A nanobody against a putative tail fiber protein

The surface covered by this nanobody is a patch of beta strands and neighbouring loops, where small polar and aliphatic side chains lie beside a few charged and aromatic ones. It belongs to a putative tail fiber protein from Enterobacteriaceae that contains a gp53-like C-terminal domain. All structures and binding effects described here are predicted, and none is measured.

Target sequence: MSFFELSGIGTDNLIAKFPNGLIIQVFRRSFVNSATVAVPVITPTTYPTPFPSGLWGVFATKSTYAQVSMSCESATSTGFNIVTVLNTGAGGAATASSAYFIALGY

Starting nanobody: DVQLVESGGGLVQAGGSLGLSCAASGTIISGNEVGWYRQAPGKQREMVATSLDNGGLVYADSAKGRFTISRDNAKNTVYLQMNSLKPEDTAVYYCNYWRDGRDVPEADYWGQGTQVTVSS

This is the structural model for those sequences.
């Protein structure tokens, strides 16, 4: 007897649904890095599936050394904004990044 | 080897429109991020518009409502339609392709740019 439903194995969009109503989603997304110091760039994105009742939180950490700050902002039950801000004008920063995200809700 | 070739630049009056295109070779833009950047003399290069593989579009505030990025994956080409042009849109416009660093190092590829000049 499976204690949870799991879909998306082997893809960038993993969904785990638990009997108690908890939903955990693990997904990979790319996003645009800010190219102008102190000017944010917003990449809107969505969860693999909307949370039917509500979102608790969405988390990630950027694994690259690129000199942008990254945050998950304005989250709703359907998606959120990935926001980057360039910290310094030094050259060599990538135009985009990728990260794995984990979102929890119900 | 990845090559990006921009075309469509030129001189246009304020309030006018101009369409840019960027043909890619040596890679397939399907499944990858492609976009348009611009740089005016004495200014930092700035993002204008980016087309994400998942169907998402990202625009700089200065471009929203006036510029439209689109792509044709079958032709391996990305487009930028620019409407309601202003003198401050004058810049060299660059096509960009970003390679995700999954199993190989991430990299950015750039075209040589096309000049857009908007006269008042």
């Amino acid at each position: 007897m499976s204690f949870f439903e799991l879909s998306g194995i082997g893809t960038d969009n993993l969904i785990a649904k638990f009997p108690n109503g908890l939903i955990i989603q693990v997904f990979r997304r790319s996003f645009v890095n800010s190219a102008t110091v102190a000017v944010p760039v917003i990449t809107p994105t969505t969860y693999p599936t909307p949370f039917p009742s509500g979102l608790w939180g969405v988390f990630a950490t950027k694994s690259t050394y690129a000199q942008v700050s990254m945050s998950c902002e304005s989250a709703t039950s359907t998606g959120f904004n990935i926001v980057t801000v360039l910290n310094t004008g030094a050259g060599g920063a990538a135009t985009a990044s990728s990260a794995y995200f984990i979102a929890l809700g119900y | 080897d990845v090559q990006l070739v921009e075309s469509g630049g030129g001189l246009v009056q304020a309030g006018g429109s101009l369409g840019l295109s960027c043909a890619a070779s040596g890679t397939i833009i399907s499944g990858n991020e492609v976009g348009w950047y611009r740089q005016a003399p004495g200014k930092q290069r700035e993002m204008v518009a980016t087309s994400l593989d998942n169907g998402g579009l990202v625009y700089a505030d200065s471009a929203k409502g006036r510029f439209t990025i689109s792509r044709d994956n079958a032709k391996n080409t990305v487009y930028l339609q620019m409407n309601s042009l202003k003198p401050e849109d004058t810049a060299v416009y660059y096509c960009n392709y970003w390679r995700d660093g999954r199993d190989v190092p991430e990299a950015d590829y750039w075209g040589q740019g096309t000049q857009v000049t908007v006269s008042s």

Numbering runs sequentially along each chain and follows no antibody scheme. Substitutions are always in the nanobody, mostly in its binding loops, CDR1 to CDR3, and each design is built from and compared with the best design so far.

Design 1. In CDR3, Asp100 to Gly, Glu106 to Pro and Asp108 to Thr make the modelled interface deteriorate sharply. Asp100 originally forms a salt bridge with target Arg28 and a hydrogen bond with target Ser98, while Asp108 hydrogen-bonds to target Thr95. Glu106 only grazes the target. The variant has no reliable placement, plausibly because it loses these polar anchors.

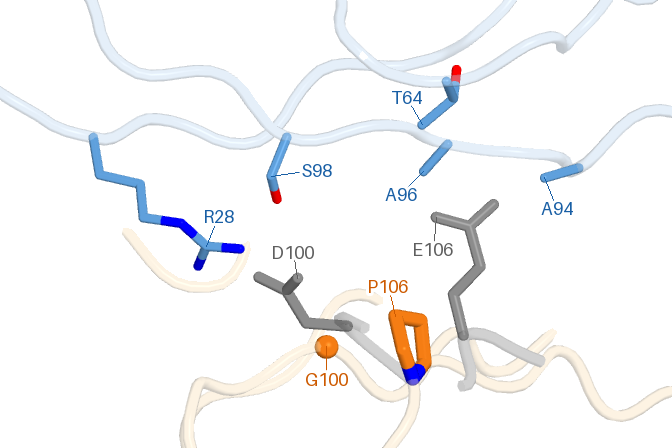
Glu106 to Pro and Asp100 to Gly, overlaid on the earlier pose near target Arg28, Thr64 and Ser98, with old side chains gray, new ones orange and target residues blue. These views use one predicted model apiece and draw its polar contacts as dashes; the discussion ignores those that don't recur across predictions.

Design 2. With Glu33 to Tyr in CDR1, and Arg102 to Trp and Glu106 to Met in CDR3, the modelled interface deteriorates greatly. In the starting design, Glu33 hydrogen-bonds to target Ser30. Arg102 pairs with target Asp12, hydrogen-bonds to target Tyr100 and lies against target Arg28 despite their like charges. Tryptophan cannot supply that salt bridge, which may be why no dependable pose emerges.

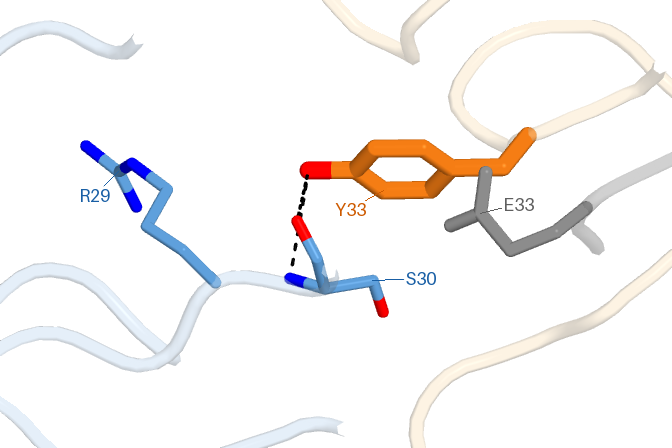
Glu33 to Tyr beside target Arg29 and Ser30.

Design 3. Thr50 to Ile and Leu52 to Ile in CDR2 accompany Asp108 to Ala, and the modelled interface deteriorates severely. Thr50 normally rests on target Val32, and Leu52 on target Thr43. The docking becomes uncertain. Isoleucine could in principle make similar nonpolar contacts, whereas alanine has no side-chain group to hydrogen-bond to target Thr95.

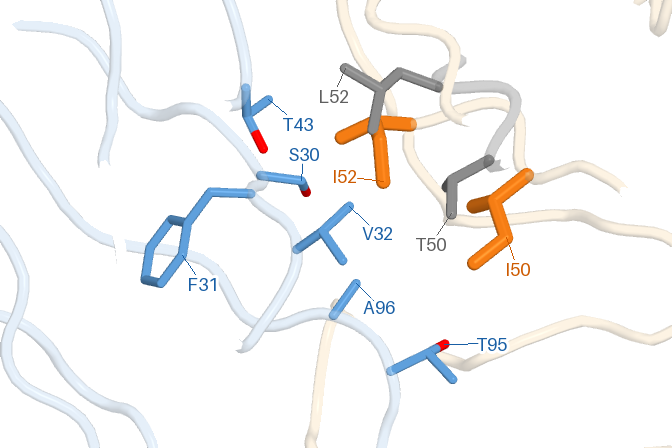
Leu52 to Ile and Thr50 to Ile near target Val32 and Thr43.

Design 4. Val58 to Ala in CDR2, with Trp98 to His and Glu106 to Val in CDR3, causes a large deterioration of the modelled interface. Val58 covers target Val32 and Thr43. Trp98 lies across target Ser30, Ala96 and Ser97 and hydrogen-bonds to the Ala96 backbone. Smaller replacements probably cover less surface, though no trustworthy complex is available to confirm this.

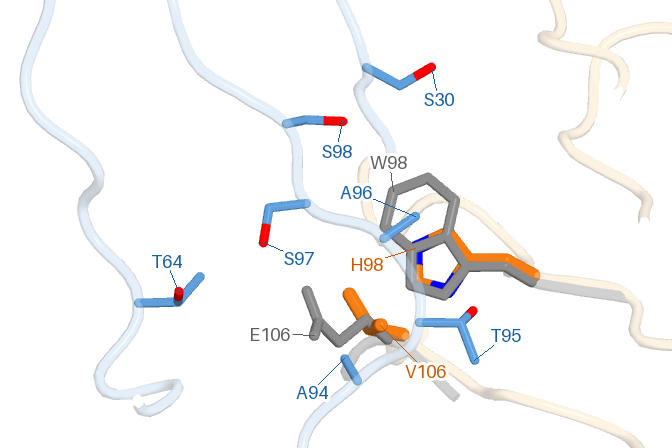
Trp98 to His and Glu106 to Val on the earlier pose, near target Thr64, Ala96 and Ser97.

Design 5. Thr50 to Tyr, Glu106 to His and Asp108 to Ser together make the modelled interface deteriorate steeply. The orientation on the target is left unresolved. Serine can hydrogen-bond, but it is shorter than aspartate and may fail to span the backbone and side chain of target Thr95.

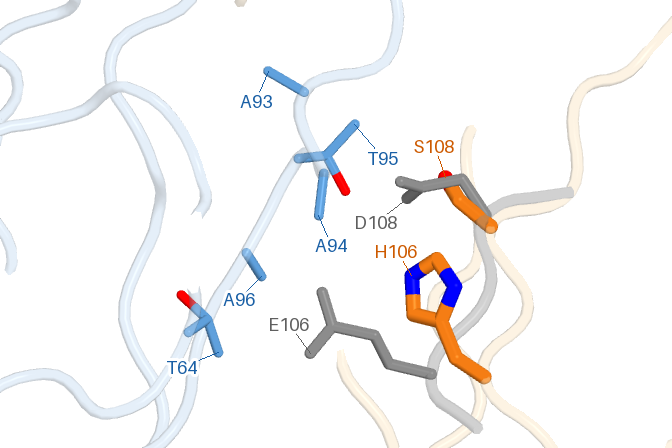
Glu106 to His and Asp108 to Ser on the earlier pose, near target Thr64 and Thr95.

Design 6. Thr50 to Tyr with Val58 to Ile leaves the modelled interface essentially unchanged in quality. Tyr50 keeps the contact with target Val32, reaches target Thr95 and Ala96, and hydrogen-bonds to Thr95. Ile58 packs as valine did, and Glu106 meets target Tyr65. The added contacts bring no net gain, but tyrosine evidently can fit, which points to the CDR3 substitutions as the problem in design 5. The starting design remains the best so far.

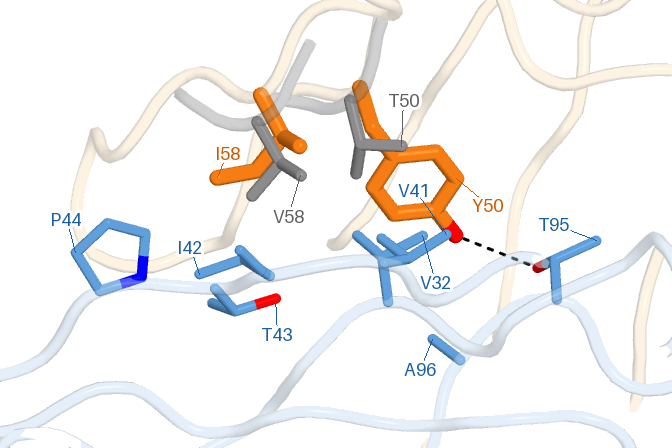
Val58 to Ile and Thr50 to Tyr against target Val32, Thr43 and Thr95.

Design 7. When Leu52 to Ser is paired with Arg102 to Ile, the modelled interface deteriorates drastically. No credible binding mode is found. Serine offers less surface to target Thr43, and isoleucine has no charge for target Asp12, so either could be responsible.

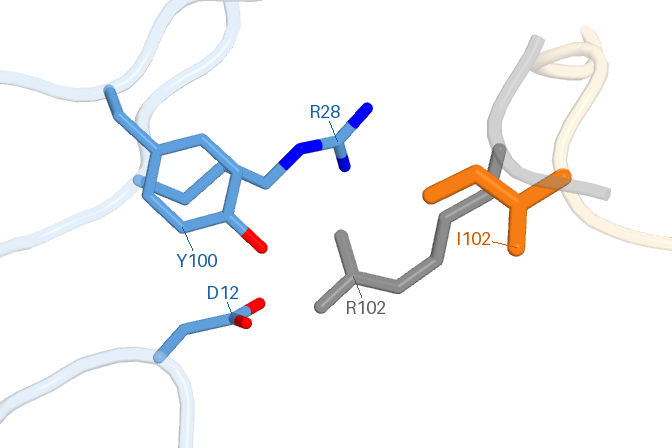
Arg102 to Ile on the earlier pose, near target Asp12, Arg28 and Tyr100.

Design 8. Asn54 to Lys in CDR2, Trp98 to Phe and Arg102 to Lys make the modelled interface deteriorate. Position 54 trades a glancing contact with target Arg29 for one with target Asp12, and Leu52 gains target Phe31. Phe98 packs against target Ala94, Ala96 and Ser97 but loses Ser30 and, lacking a ring NH, the backbone hydrogen bond. Lys102 keeps the salt bridge but not the bond to target Tyr100. Preserving aromaticity and charge may therefore be insufficient.

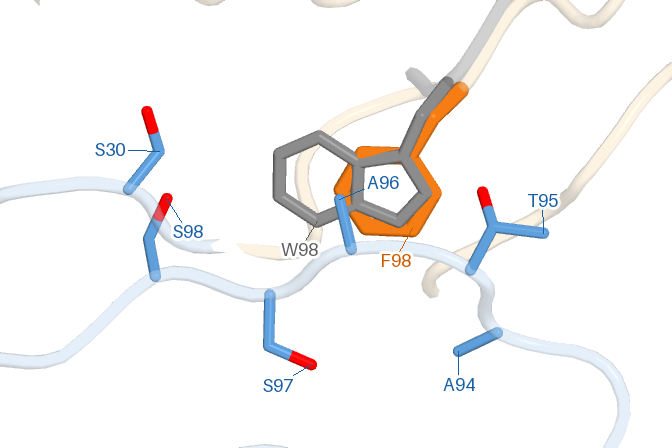
Trp98 to Phe beside target Ser30, Ala96 and Ser97.

Design 9. With Gly101 to Ser and Val104 to Gly in CDR3, the modelled interface improves. Neither original residue steadily touches the target. Ser101 now brushes target Arg28, while Gly104 stays clear. Such slight contact hardly explains the gain, which might reflect altered loop flexibility. Both substitutions are carried forward.

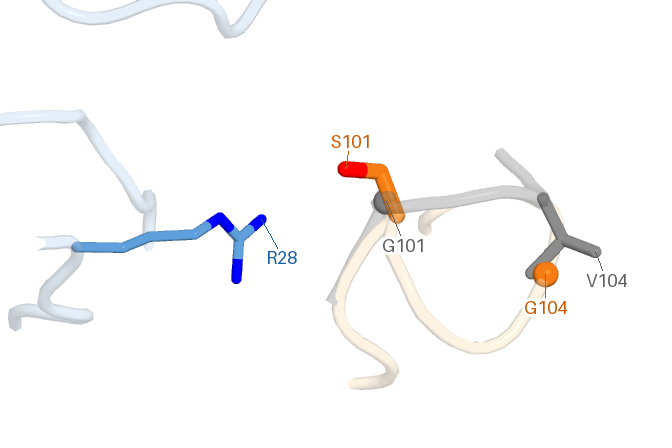
Gly101 to Ser and Val104 to Gly, with target Arg28.

Design 10. Glu33 to Asp and Arg102 to His bring a severe deterioration of the modelled interface. The complex cannot be placed with confidence. Aspartate may fall short of target Ser30, and histidine, shorter than arginine and mostly neutral, is a poor partner for target Asp12.

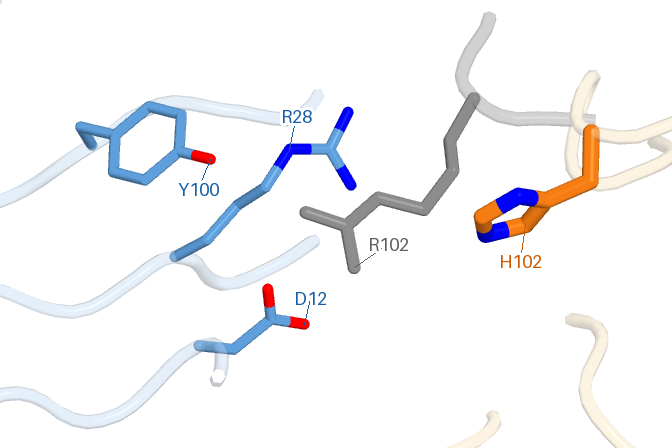
Arg102 to His on the earlier pose, near target Asp12, Arg28 and Tyr100.

Design 11. After Leu52 to Lys and Asp108 to Met, the modelled interface deteriorates greatly. Lysine introduces charge where leucine lay against target Thr43, and methionine gives up the side-chain hydrogen bonding to target Thr95. Without a settled pose, their effects cannot be separated.

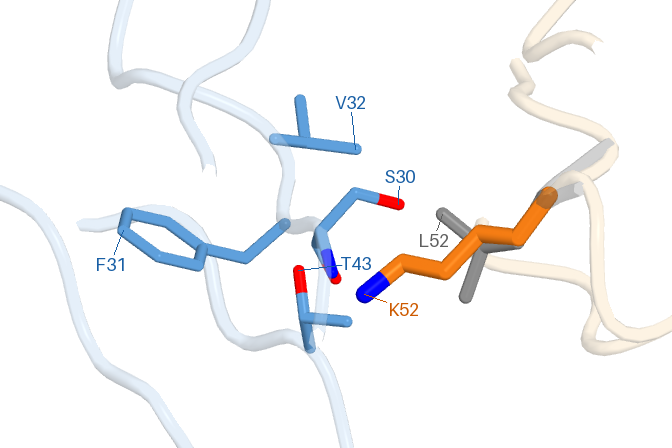
Leu52 to Lys on the earlier pose, near target Phe31 and Thr43.

Design 12. Glu33 to His and Val58 to Tyr make the modelled interface deteriorate sharply. The geometry is too uncertain to assign new contacts. Histidine may disturb the contact with target Ser30, or tyrosine may crowd the space over target Val32 and Thr43 that accepts valine and isoleucine.

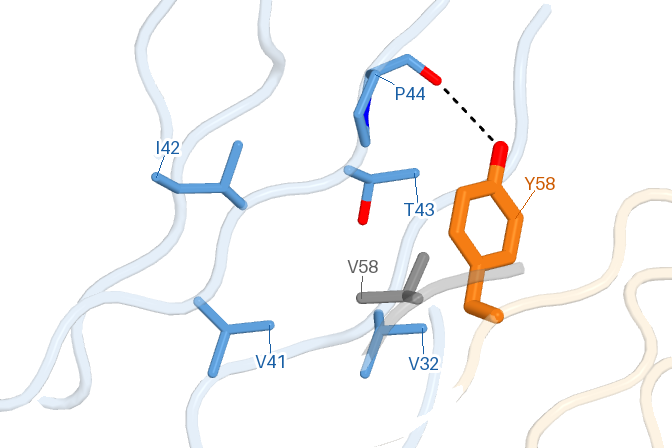
Val58 to Tyr beside target Val32 and Thr43.

Design 13. Asp100 to Leu, Arg102 to Asp and Asp108 to Asn produce a large deterioration of the modelled interface. No convincing arrangement remains. The likely cause is electrostatic, since target Arg28 loses its acidic partner and target Asp12 is offered a like charge. The milder change facing target Thr95 cannot be judged separately.

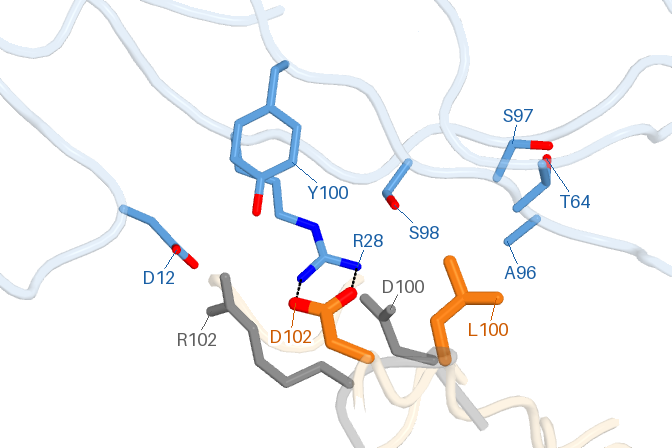
Asp100 to Leu and Arg102 to Asp near target Asp12 and Arg28.

Design 14. Combining Val58 to Ala, Arg102 to Gly and Glu106 to Val makes the modelled interface deteriorate steeply. The docking is again indeterminate. Glycine removes the whole side chain that reaches target Asp12, and alanine probably thins the packing on target Val32 and Thr43.

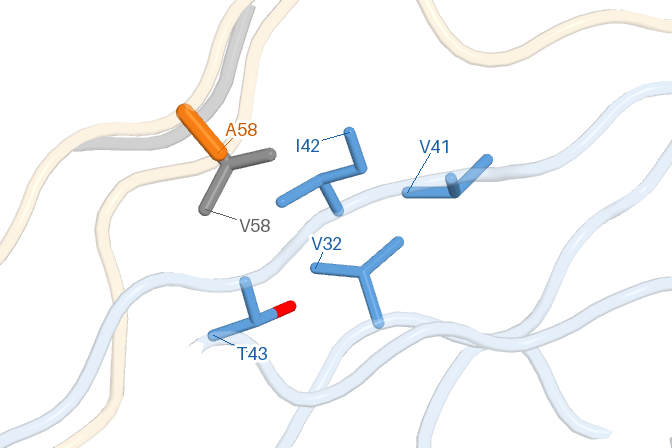
Val58 to Ala on the earlier pose, near target Val32 and Thr43.

Design 15. With Asp53 to Leu in CDR2 and Asp100 to Gln, the modelled interface deteriorates severely. In the best design so far, Asp53 hydrogen-bonds to target Ser30 and Asp100 pairs with target Arg28. Neither replacement can reproduce its predecessor's side-chain interaction, which may explain the lack of a reliable pose.

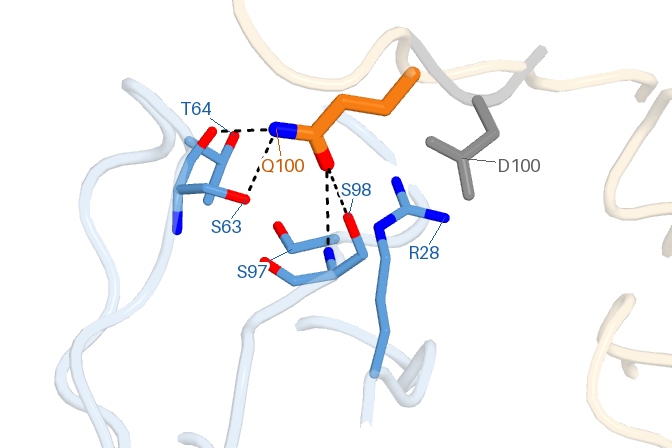
Asp100 to Gln beside target Arg28 and Ser98.

Design 16. Glu33 to Val, together with Asp103 to Tyr and Gly104 to Val in CDR3, improves the modelled interface. Val33 gives up the hydrogen bond to target Ser30 and only skims Ser30 and Ala96, so that bond appears dispensable. Positions 103 and 104 make no steady contact before or after, and Leu52 leaves target Thr43. The contacts do not explain the gain. All three substitutions are carried forward, restoring the original Val104.

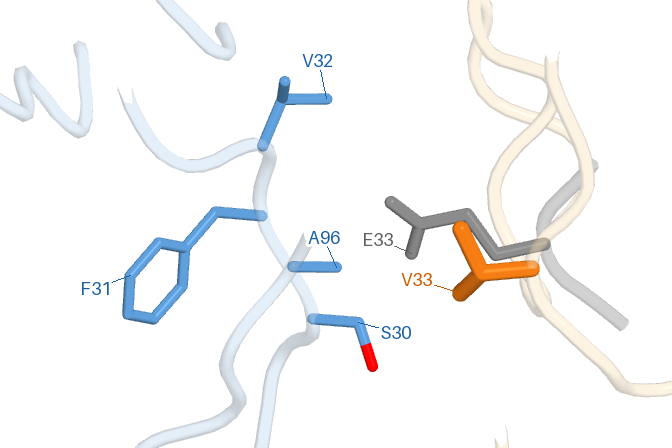
Glu33 to Val near target Ser30 and Ala96.

Design 17. Gly56 to Gln in CDR2, with Val104 to Gly and Pro105 to Gly in CDR3, leaves the modelled interface about level. Position 56, previously out of contact, now hydrogen-bonds to the backbone of target Pro44, and Leu52 settles against target Ser30. Positions 104 and 105 still lack steady contacts. An exposed hydrogen bond may add little because it competes with water. Design 16 remains the best so far.

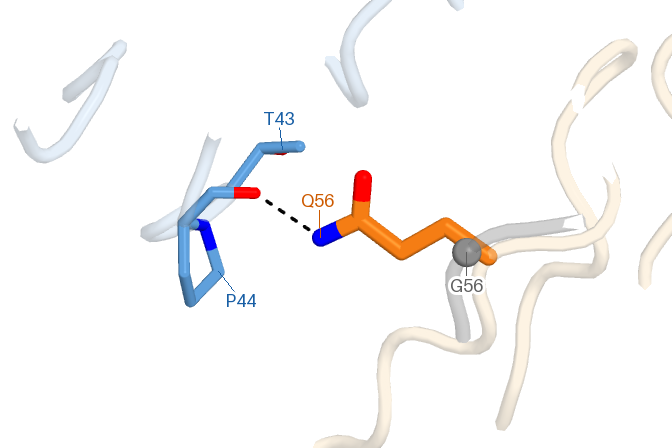
Gly56 to Gln beside target Thr43 and Pro44.

Design 18. Under Asp53 to His, Trp98 to Leu and Arg102 to Glu, the modelled interface deteriorates greatly. His53 spreads over target Arg28, Arg29 and Ser30, adding hydrogen bonds, and Val33, Leu52 and Pro105 gain packing. However, Leu98 keeps only its packing on target Ala96, Glu102 loses the salt bridge and merely grazes target Tyr100, and framework Met47 leaves target Val32. These losses apparently outweigh the gains.

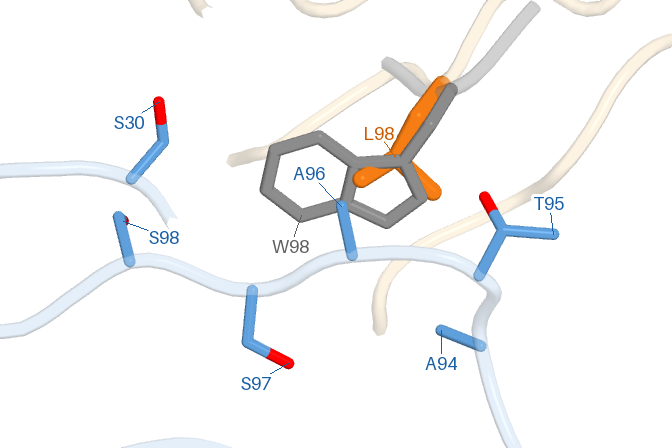
Trp98 to Leu near target Ala96 and Ser97.

The best design overall is design 16, which differs from the start by Glu33 to Val, Gly101 to Ser and Asp103 to Tyr. Its modelled interface is greatly improved over the starting one, although the predicted complex carries only moderate confidence.

Final nanobody: DVQLVESGGGLVQAGGSLGLSCAASGTIISGNVVGWYRQAPGKQREMVATSLDNGGLVYADSAKGRFTISRDNAKNTVYLQMNSLKPEDTAVYYCNYWRDSRYVPEADYWGQGTQVTVSS

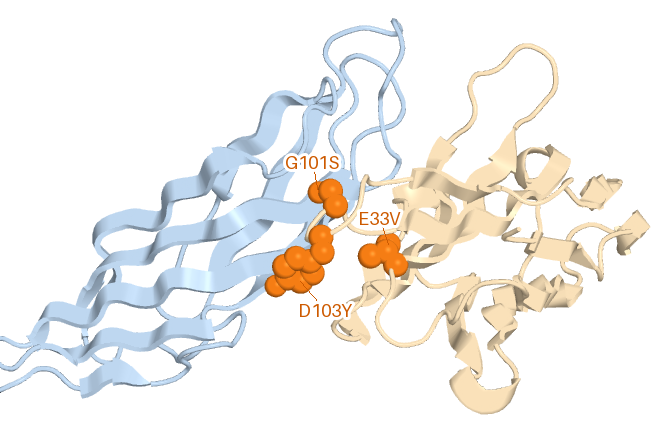
The whole final complex, with the target pale blue, the nanobody pale orange and side chains that differ from the start as orange spheres.

The predictions favor keeping the core contacts of CDR3: an acidic Asp100 for target Arg28, a long, basic Arg102 for target Asp12, and Trp98 to cover target Ala96 and Ser97 while hydrogen-bonding to the backbone. Target Thr95 is held by hydrogen bonds from Asn96 and Asp108, with framework Tyr37 and Trp110 packed around it. Met47, Thr50, Leu52 and Val58 supply largely nonpolar contact along target Phe31, Val32 and Thr43, where a medium-sized aliphatic residue suits position 58. In the final model, Asp53 also hydrogen-bonds to target Ser30, and Ser101 to the backbone of target Ser63.

The predictions disfavor removing or reversing the charges at nanobody positions 100 and 102, shrinking Trp98 or replacing Asp108, although these changes always occur alongside others and their individual costs are uncertain. The favored combinations alter positions 33, 101, 103 and 104 while leaving the core intact, and extra contacts alone do not ensure a better modelled interface.